Side-chain changes in a nanobody designed against an anti-sigma factor antagonist

The target is an anti-sigma factor antagonist from Colwelliaceae: MLNEIYNLNNDVVIKLFEDLDADAVKAMKADLASYAELSSDIVIDLKDVDFIDSSGIGAIVFLYKRMVAKGKLVAVVGLNEQPKELFKMLMLDKTIHCFDSLEHYVTTAGMLKAV

The starting binder is a nanobody: EVQLVESGGGLVQPGGSLTLSCAASGFTFNYVLSAWYRQAPGKKRELVAGILNSGSTHYMDSVKGRFTISRDNAKNSVYLQMNSLRAEDTAVYYCAREKFDYDTFDGYDHWGQGTLVTVSS

In silico complex, binder last:
Amino acid sequence: MLNEIYNLNNDVVIKLFEDLDADAVKAMKADLASYAELSSDIVIDLKDVDFIDSSGIGAIVFLYKRMVAKGKLVAVVGLNEQPKELFKMLMLDKTIHCFDSLEHYVTTAGMLKAV
Amino acid sequence: EVQLVESGGGLVQPGGSLTLSCAASGFTFNYVLSAWYRQAPGKKRELVAGILNSGSTHYMDSVKGRFTISRDNAKNSVYLQMNSLRAEDTAVYYCAREKFDYDTFDGYDHWGQGTLVTVSS
């Protein structure tokens, strides 16, 4: 199972598993397209993702751009060592809201949504 | 298609220096990121340093101040200058060239075969 989707409060959590590389993205291409059609705020949970390459980054940015264009909040949680360093290098942590954990997101998301 | 060849690895004493090179040949893409990764036995691959096409650089914390990434676009080459080497720097070092397509799901990653760096007294 490459991904799992569930509700958390008014958000939809998209949890990813395994390495997020070209093979994984290809395998879940239809799922990614359907996630981009969601009408809720979303959380991309990367806690169980230990490696990400440019294909994986492309998938995350694709979702981010589609959801923000619809006025939805997008958060990323659970960045591990390599994915975290790649986000920092690409300055994605300055563009996409990043939280250490889903619990941290839940406790602070009210501030992001109060506007 | 694109071939990336690393060179410059070898055996070096702690405190020593090495320069790694990554030459690209074949058909070139408009890459966004050139990066050096490393993998020690039994460890996960980690991002050591990267340079964006804008010239901006990034380093993992443990190598800041010791390693310098640079590139020579005329030679289609990327370099990693490694100074003040430590035993924990021992790994196979890989170069990668990466292109991100944010309008599609497709990305392009090209990897070299790796060059071994051993830091041992």
């Amino acid at each position: 199972m490459l991904n799992e989707i569930y509700n958390l409060n008014n958000d939809v959590v998209i949890k990813l598993f395994e390495d997020l590389d070209a093979d994984a993205v290809k395998a879940m291409k239809a799922d990614l397209a359907s996630y981009a059609e969601l009408s809720s705020d979303i959380v991309i949970d990367l806690k169980d993702v230990d490696f990400i390459d440019s294909s994986g980054i492309g998938a995350i940015v694709f979702l981010y751009k589609r959801m923000v264009a619809k006025g939805k909040l997008v958060a990323v949680v659970g960045l591990n060592e390599q994915p975290k360093e790649l986000f920092k290098m690409l300055m994605l942590d300055k563009t996409i809201h990043c939280f250490d954990s889903l619990e941290h997101y839940v406790t602070t998301a009210g501030m992001l949504k109060a506007v | 298609e694109v071939q990336l060849v690393e060179s410059g690895g070898g055996l070096v004493q702690p405190g020593g220096s090495l320069t790694l090179s990554c030459a690209a040949s074949g058909f070139t893409f408009n890459y966004v990121l050139s990066a050096w990764y490393r993998q020690a036995p039994g460890k996960k691959r980690e991002l050591v340093a990267g340079i964006l096409n804008s010239g901006s650089t990034h380093y993992m914390d443990s190598v800041k101040g010791r390693f310098t990434i640079s590139r020579d676009n005329a030679k289609n080459s990327v370099y990693l200058q490694m100074n003040s080497l430590r035993a924990e720097d021992t790994a196979v070092y890989y170069c990668a060239r990466e292109k991100f397509d944010y309008d599609t799901f497709d990305g392009y990653d090209h990897w070299g075969q790796g060059t071994l760096v051993t830091v041992s007294s």

The site on the target includes a loop carrying Asp50, Phe51 and Asp53, a helical stretch from Ser54 to Lys65, and another from Gln82 to Leu90. It mixes charged and polar groups with hydrophobic ones such as Ile57, Leu86 and Met89. The nanobody meets it with its three variable loops, CDR1 to CDR3, and part of its framework. Residues are numbered sequentially along each chain, not by an antibody scheme.

Every structure here is computed, and every outcome is inferred from those structures rather than measured. Each round makes one change to the running best, which at first is the starting binder.

What happens when E98A shortens a glutamate in CDR3? The change is predicted to be beneficial and enters the running best. The binder's Glu98 hydrogen-bonds to the backbone of target Ser54, whereas alanine only grazes that residue. Elsewhere, binder Tyr37 gains a hydrogen bond to target Gln82, while binder Tyr102 and Phe105 lose some packing. Holding a large, charged side chain here may cost more than its hydrogen bond returns.

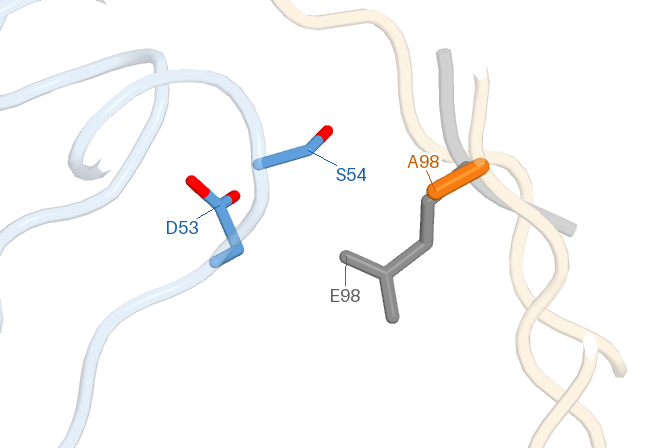
E98A beside target Asp53 and Ser54, with the old side chain in gray, the new one in orange and target residues in blue. Each close-up shows one of several predicted models, with close polar atoms joined by dashes; the discussion ignores those that don't recur across predictions.

How does F105G, which removes a ring from CDR3, fare? The calculation favors it, and it is carried forward. The binder's Phe105 lies against target Val61, Phe62 and Lys65, while glycine just skims target Gly58, Ala59 and Phe62. Binder Leu47 gains contact with target Met89, and binder Tyr108 loses a backbone hydrogen bond to target Ser54. These contacts do not readily explain the gain, though glycine may let the loop settle more easily.

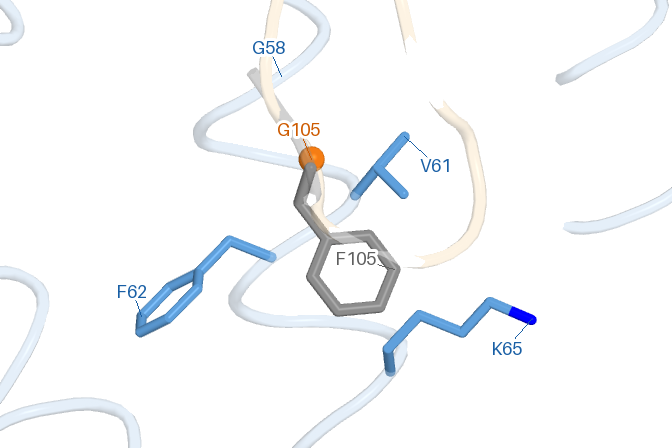
F105G with target Gly58, Val61, Phe62 and Lys65.

What does A98F do by adding a ring to CDR3? It is strongly disfavored by the calculation, so the binder keeps Ala98. Where alanine hardly reaches target Ser54, phenylalanine presses on both Ser54 and Leu86, and binder Tyr108 regains its backbone bond. The added contacts do not account for the result. Since alanine outranks both glutamate and phenylalanine, the position probably suits a small side chain.

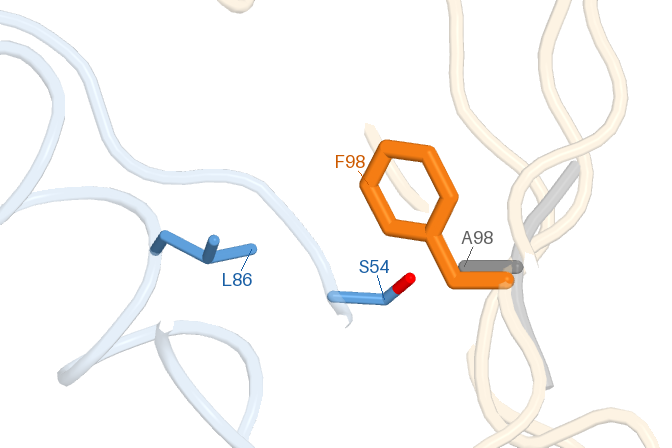
A98F with target Ser54 and Leu86.

What comes of H58D, which puts an acid in CDR2? It is predicted to be about neutral and is not kept. The binder's His58 hydrogen-bonds to target Glu85 and rests against Lys88 and Met89. Aspartate still touches Met89 but exchanges the hydrogen bond for a salt bridge to Lys88, plausibly an even trade.

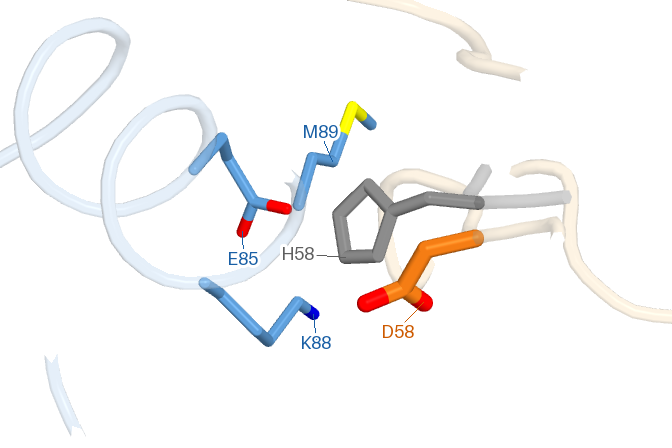
H58D with target Glu85, Lys88 and Met89.

How does the model judge L33M in CDR1? It finds the variant about as likely to bind, and leucine stays. The binder's Leu33 sits against target Met89, and methionine reaches target Leu86 as well. Either hydrophobic side chain seems to suit this nonpolar patch.

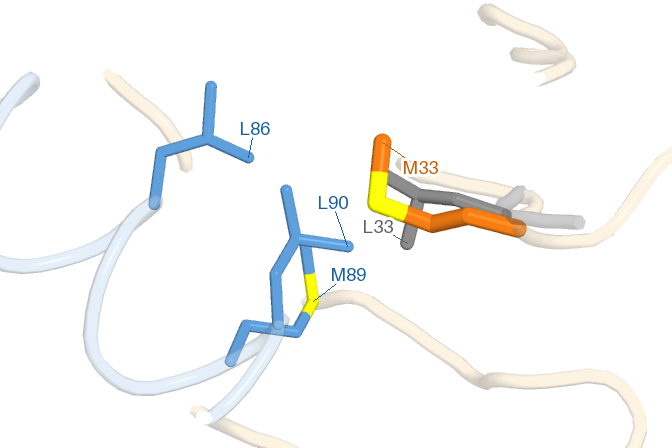
L33M with target Leu86, Met89 and Leu90.

What if D109E lengthens an acid in CDR3? The change is predicted to be strongly deleterious and is dropped. The binder's Asp109 fits against target Asp53 and Ser54, hydrogen-bonding to the serine's backbone and side chain despite the neighboring negative charge. Glutamate keeps those bonds and the repulsion but loses the packing against Asp53, and binder Tyr37 loses its bond to target Gln82. The extra length may shift the fit of the wider interface.

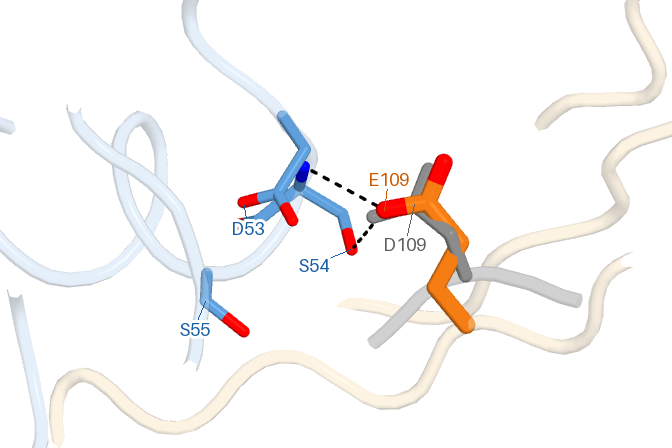
D109E with target Asp53, Ser54 and Ser55.

What is the effect of G50E in CDR2? By the model, this variant is far less likely to bind, and it is set aside. The binder's Gly50 lightly touches target Met89. With glutamate there is no reliable predicted complex from which to read contacts, but a charged side chain may fit poorly so near the methionine.

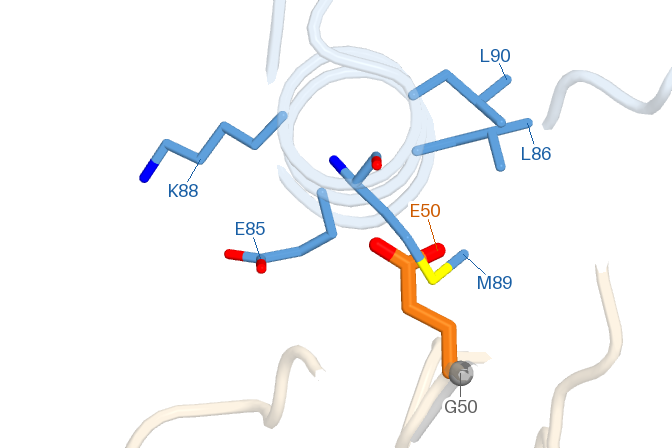
G50E laid onto the earlier design's pose, with target Glu85, Leu86, Lys88, Met89 and Leu90.

Where does G107N in CDR3 rank? The calculation disfavors it, leaving the running best unchanged. The binder's Gly107 hydrogen-bonds through its backbone to target Ser55. Asparagine retains that bond, adds one to the backbone of target Ser54, and leans on target Ser54 and Gly58. However, binder Leu47 and His58 lose contact with target Met89 and Lys88 respectively, so the added bulk may nudge the binder away from that helix.

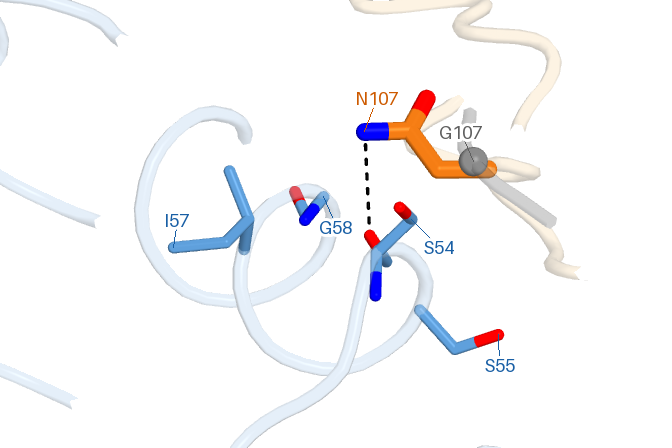
G107N with target Ser54, Ser55, Ile57 and Gly58.

What about F100I, which trades a CDR3 ring for a branched side chain? It is predicted to be beneficial and joins E98A and F105G in the running best. The binder's Phe100 contacts target Ser54 and Leu90, while isoleucine contacts Ser54 and Ile57. Binder Leu33 now reaches target Leu90, and the backbone of binder Tyr102 hydrogen-bonds to target Lys65. A more compact hydrophobic residue may allow its neighbors to seat better.

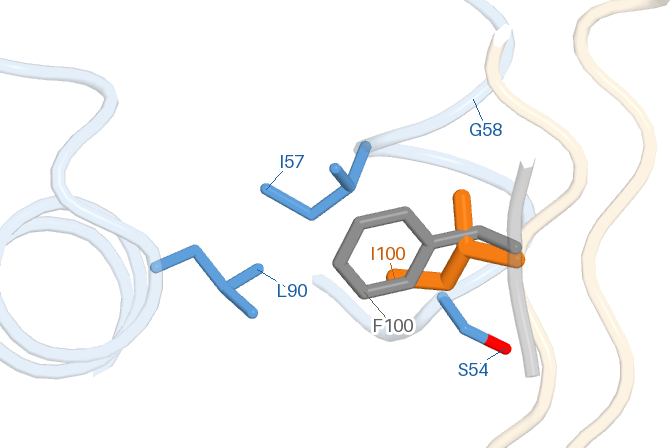
F100I with target Ser54, Ile57, Gly58 and Leu90.

How does a polar residue compare there, in I100Q? The model makes it less likely to bind, so isoleucine remains. Glutamine hydrogen-bonds to the backbone of target Ser54 but gives up isoleucine's packing against Ser54 and Ile57, and binder Leu33 parts from target Leu90. Nonpolar packing appears to be worth more here than a hydrogen bond.

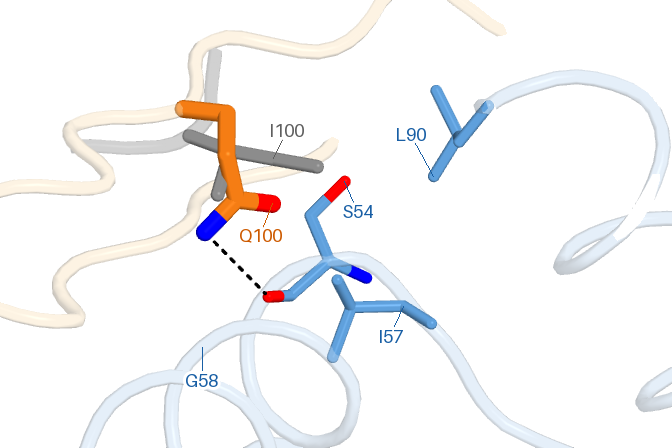
I100Q with target Ser54, Ile57, Gly58 and Leu90.

What follows when D109K reverses a charge in CDR3? The calculation strongly disfavors it, and it is not adopted. Lysine could in principle pair with target Asp53, yet the model cannot place this variant with confidence. The short reach of binder Asp109 and its bonds to target Ser54 probably matter more than complementary charge.

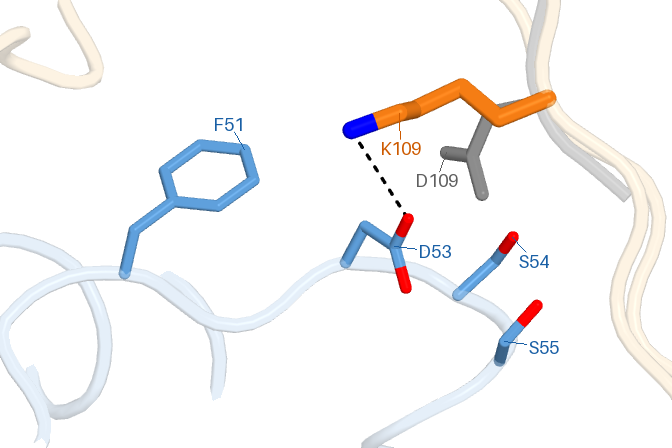
D109K with target Phe51, Asp53, Ser54 and Ser55.

And if D109G removes that side chain? This is predicted to be deleterious, so aspartate stays. Glycine escapes the repulsion from target Asp53, but it loses the hydrogen bonds to target Ser54 and makes only faint contact there. The loss seems to outweigh the relief.

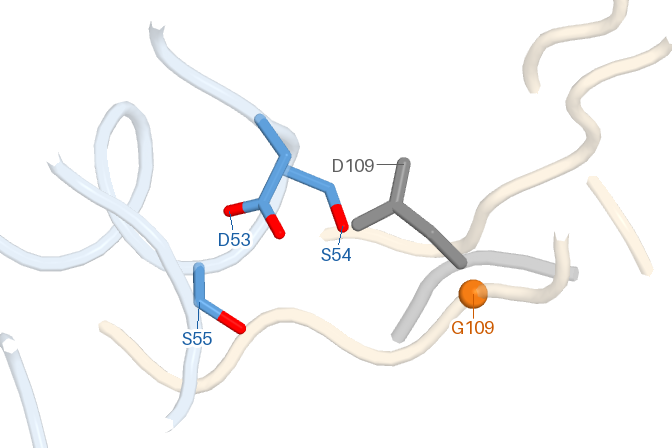
D109G with target Asp53, Ser54 and Ser55.

How does G107Q, a longer amide in CDR3, turn out? It is heavily disfavored by the calculation and is left behind. Glutamine lies against target Ser54, Ser55 and Gly58 but lacks glycine's backbone bond to Ser55. The contacts with target Ile57, Lys65 and Leu90 that arrived with F100I also disappear. As with asparagine, a side chain here appears to disturb the fit elsewhere.

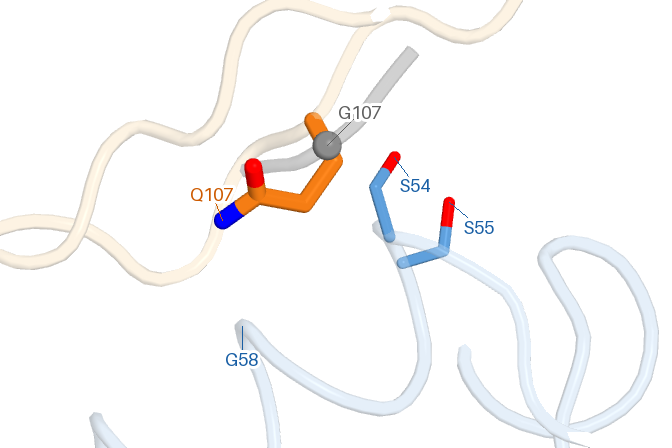
G107Q with target Ser54, Ser55 and Gly58.

What does G50D, a short acid in CDR2, bring? It is predicted to be highly deleterious, and the binder retains Gly50 with its slight touch on target Met89. No trustworthy complex emerges for the variant. Both replacements tried here are acidic, so the cause could be size, charge or both.

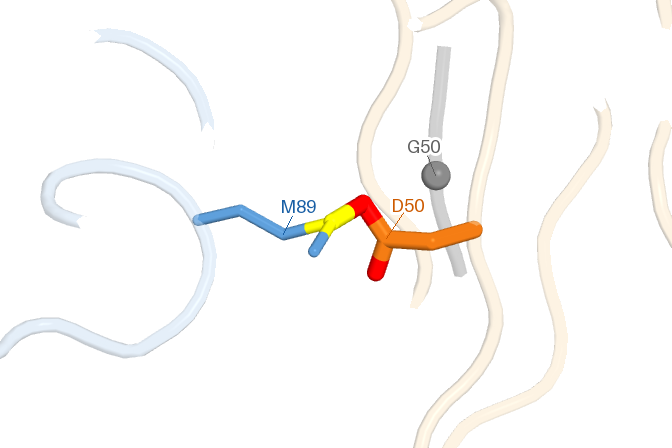
G50D with target Met89.

What happens with a hydrophobic residue in D109L? The variant is much less likely to bind, by the model, and is discarded. Its placement on the target is too uncertain to describe. Leucine is branched much like aspartate, but its side chain cannot hydrogen-bond to target Ser54, which suggests that shape alone is not enough.

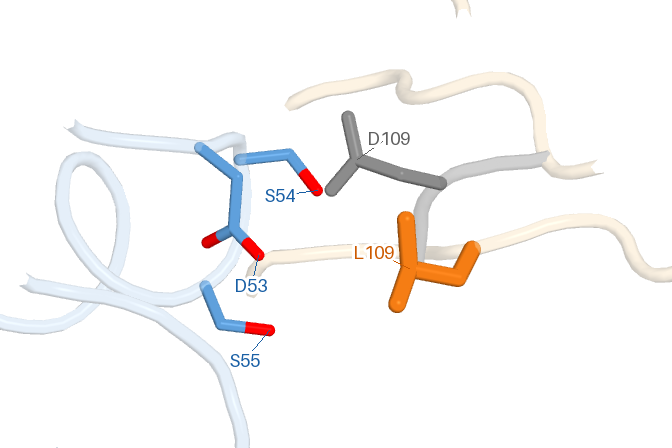
D109L with target Asp53, Ser54 and Ser55.

How does a larger ring do in CDR2, with H58W? The calculation disfavors it, and histidine is kept. Tryptophan preserves the hydrogen bond to target Glu85 and rests on Glu85 and Met89, but loses histidine's contact with target Lys88. Binder Leu33 and Leu47 also separate from target Leu90 and Leu86 respectively, perhaps because the bulky ring holds that helix away.

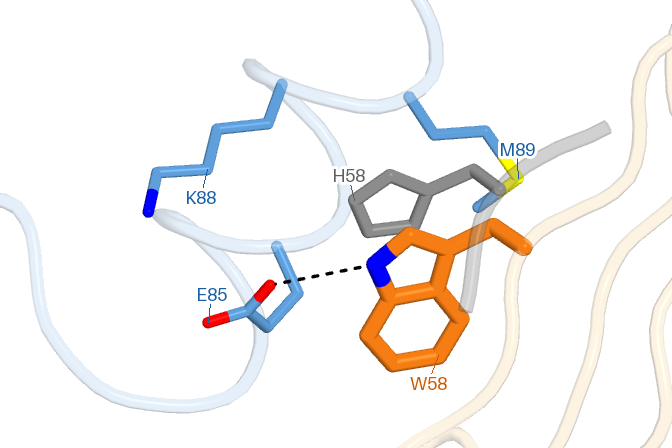
H58W with target Glu85, Lys88 and Met89.

What is the result of D109T, which offers a small, uncharged polar group? It is predicted to be deleterious and is not carried forward. Threonine reproduces aspartate's hydrogen bonds to target Ser54, adds one through its own backbone, and avoids the repulsion from target Asp53. It does lose the packing against Asp53, but the contacts give no clear explanation.

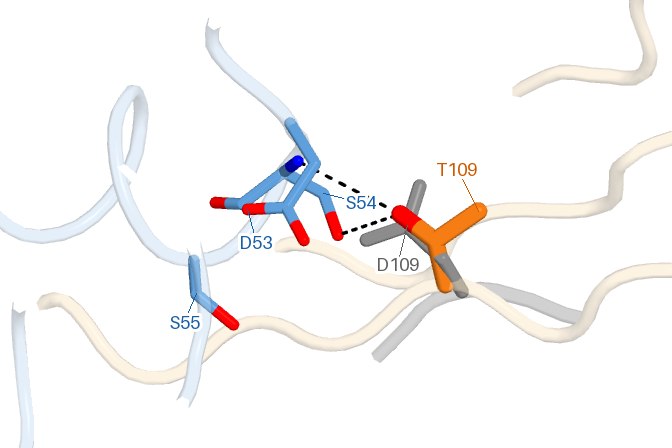
D109T with target Asp53, Ser54 and Ser55.

What does the model make of G107D, an added acid in CDR3? It rates the variant far less likely to bind, and the running best stands. The binder's Gly107 bonds through its backbone to target Ser55, whereas aspartate yields no dependable arrangement. Crowding would fit all the replacements tried here, and the negative charge may add to the cost.

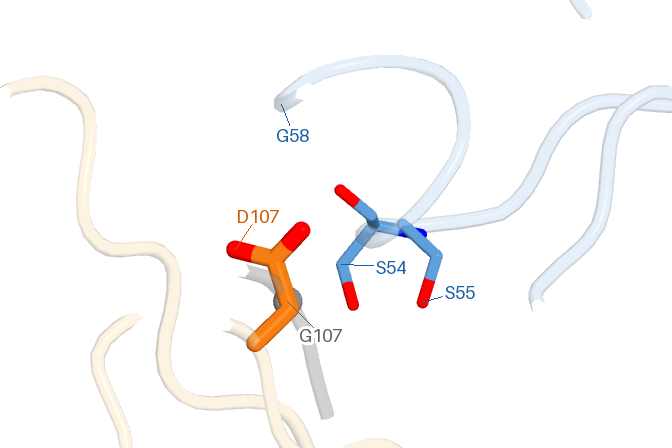
G107D with target Ser54, Ser55 and Gly58.

The best design overall carries E98A, F100I and F105G. It is strongly favored over the start by the calculation, although its interface is predicted with only moderate confidence.

Its sequence is: EVQLVESGGGLVQPGGSLTLSCAASGFTFNYVLSAWYRQAPGKKRELVAGILNSGSTHYMDSVKGRFTISRDNAKNSVYLQMNSLRAEDTAVYYCARAKIDYDTGDGYDHWGQGTLVTVSS

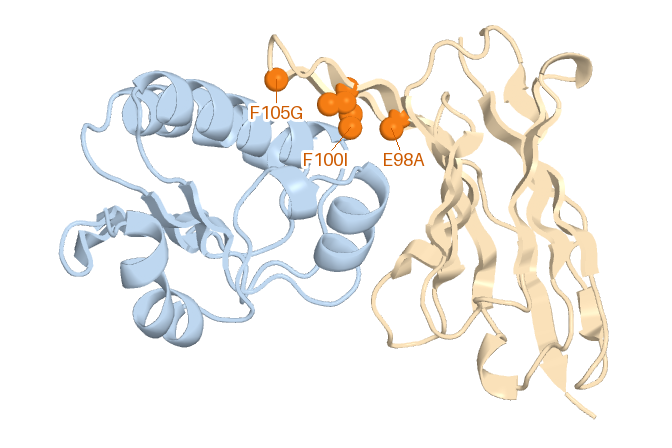
The whole final complex, with the target in pale blue, the binder in pale orange and the side chains that differ from the start as orange spheres.

The predictions favor a CDR3 that fits closely around target Ser54 and Ser55. On the binder, that means aspartate at 109 to hydrogen-bond with the first serine, glycine at 107 to offer its backbone to the second, and a compact hydrophobic isoleucine at 100 against target Ile57. Small residues are preferred at binder positions 98 and 105. Facing the target helix that carries Met89, the model accepts leucine or methionine at binder position 33 and histidine or aspartate at 58, and it prefers glycine to either acid at 50.

The remaining modelled contacts come from positions that are never varied. Binder Tyr102 and Asp103 engage target Lys65. In the framework, Tyr37 bonds to target Gln82, Lys44 meets target Asp50, Leu47 covers target Glu85, Leu86 and Met89, and Trp111 rests on target Phe51.

The predictions argue against bulk at binder positions 98 and 107, tryptophan at 58, glutamine at 100, and replacing Asp109 simply because it sits near another acid. Added contacts are a poor guide on this surface, where each favored change makes a side chain smaller.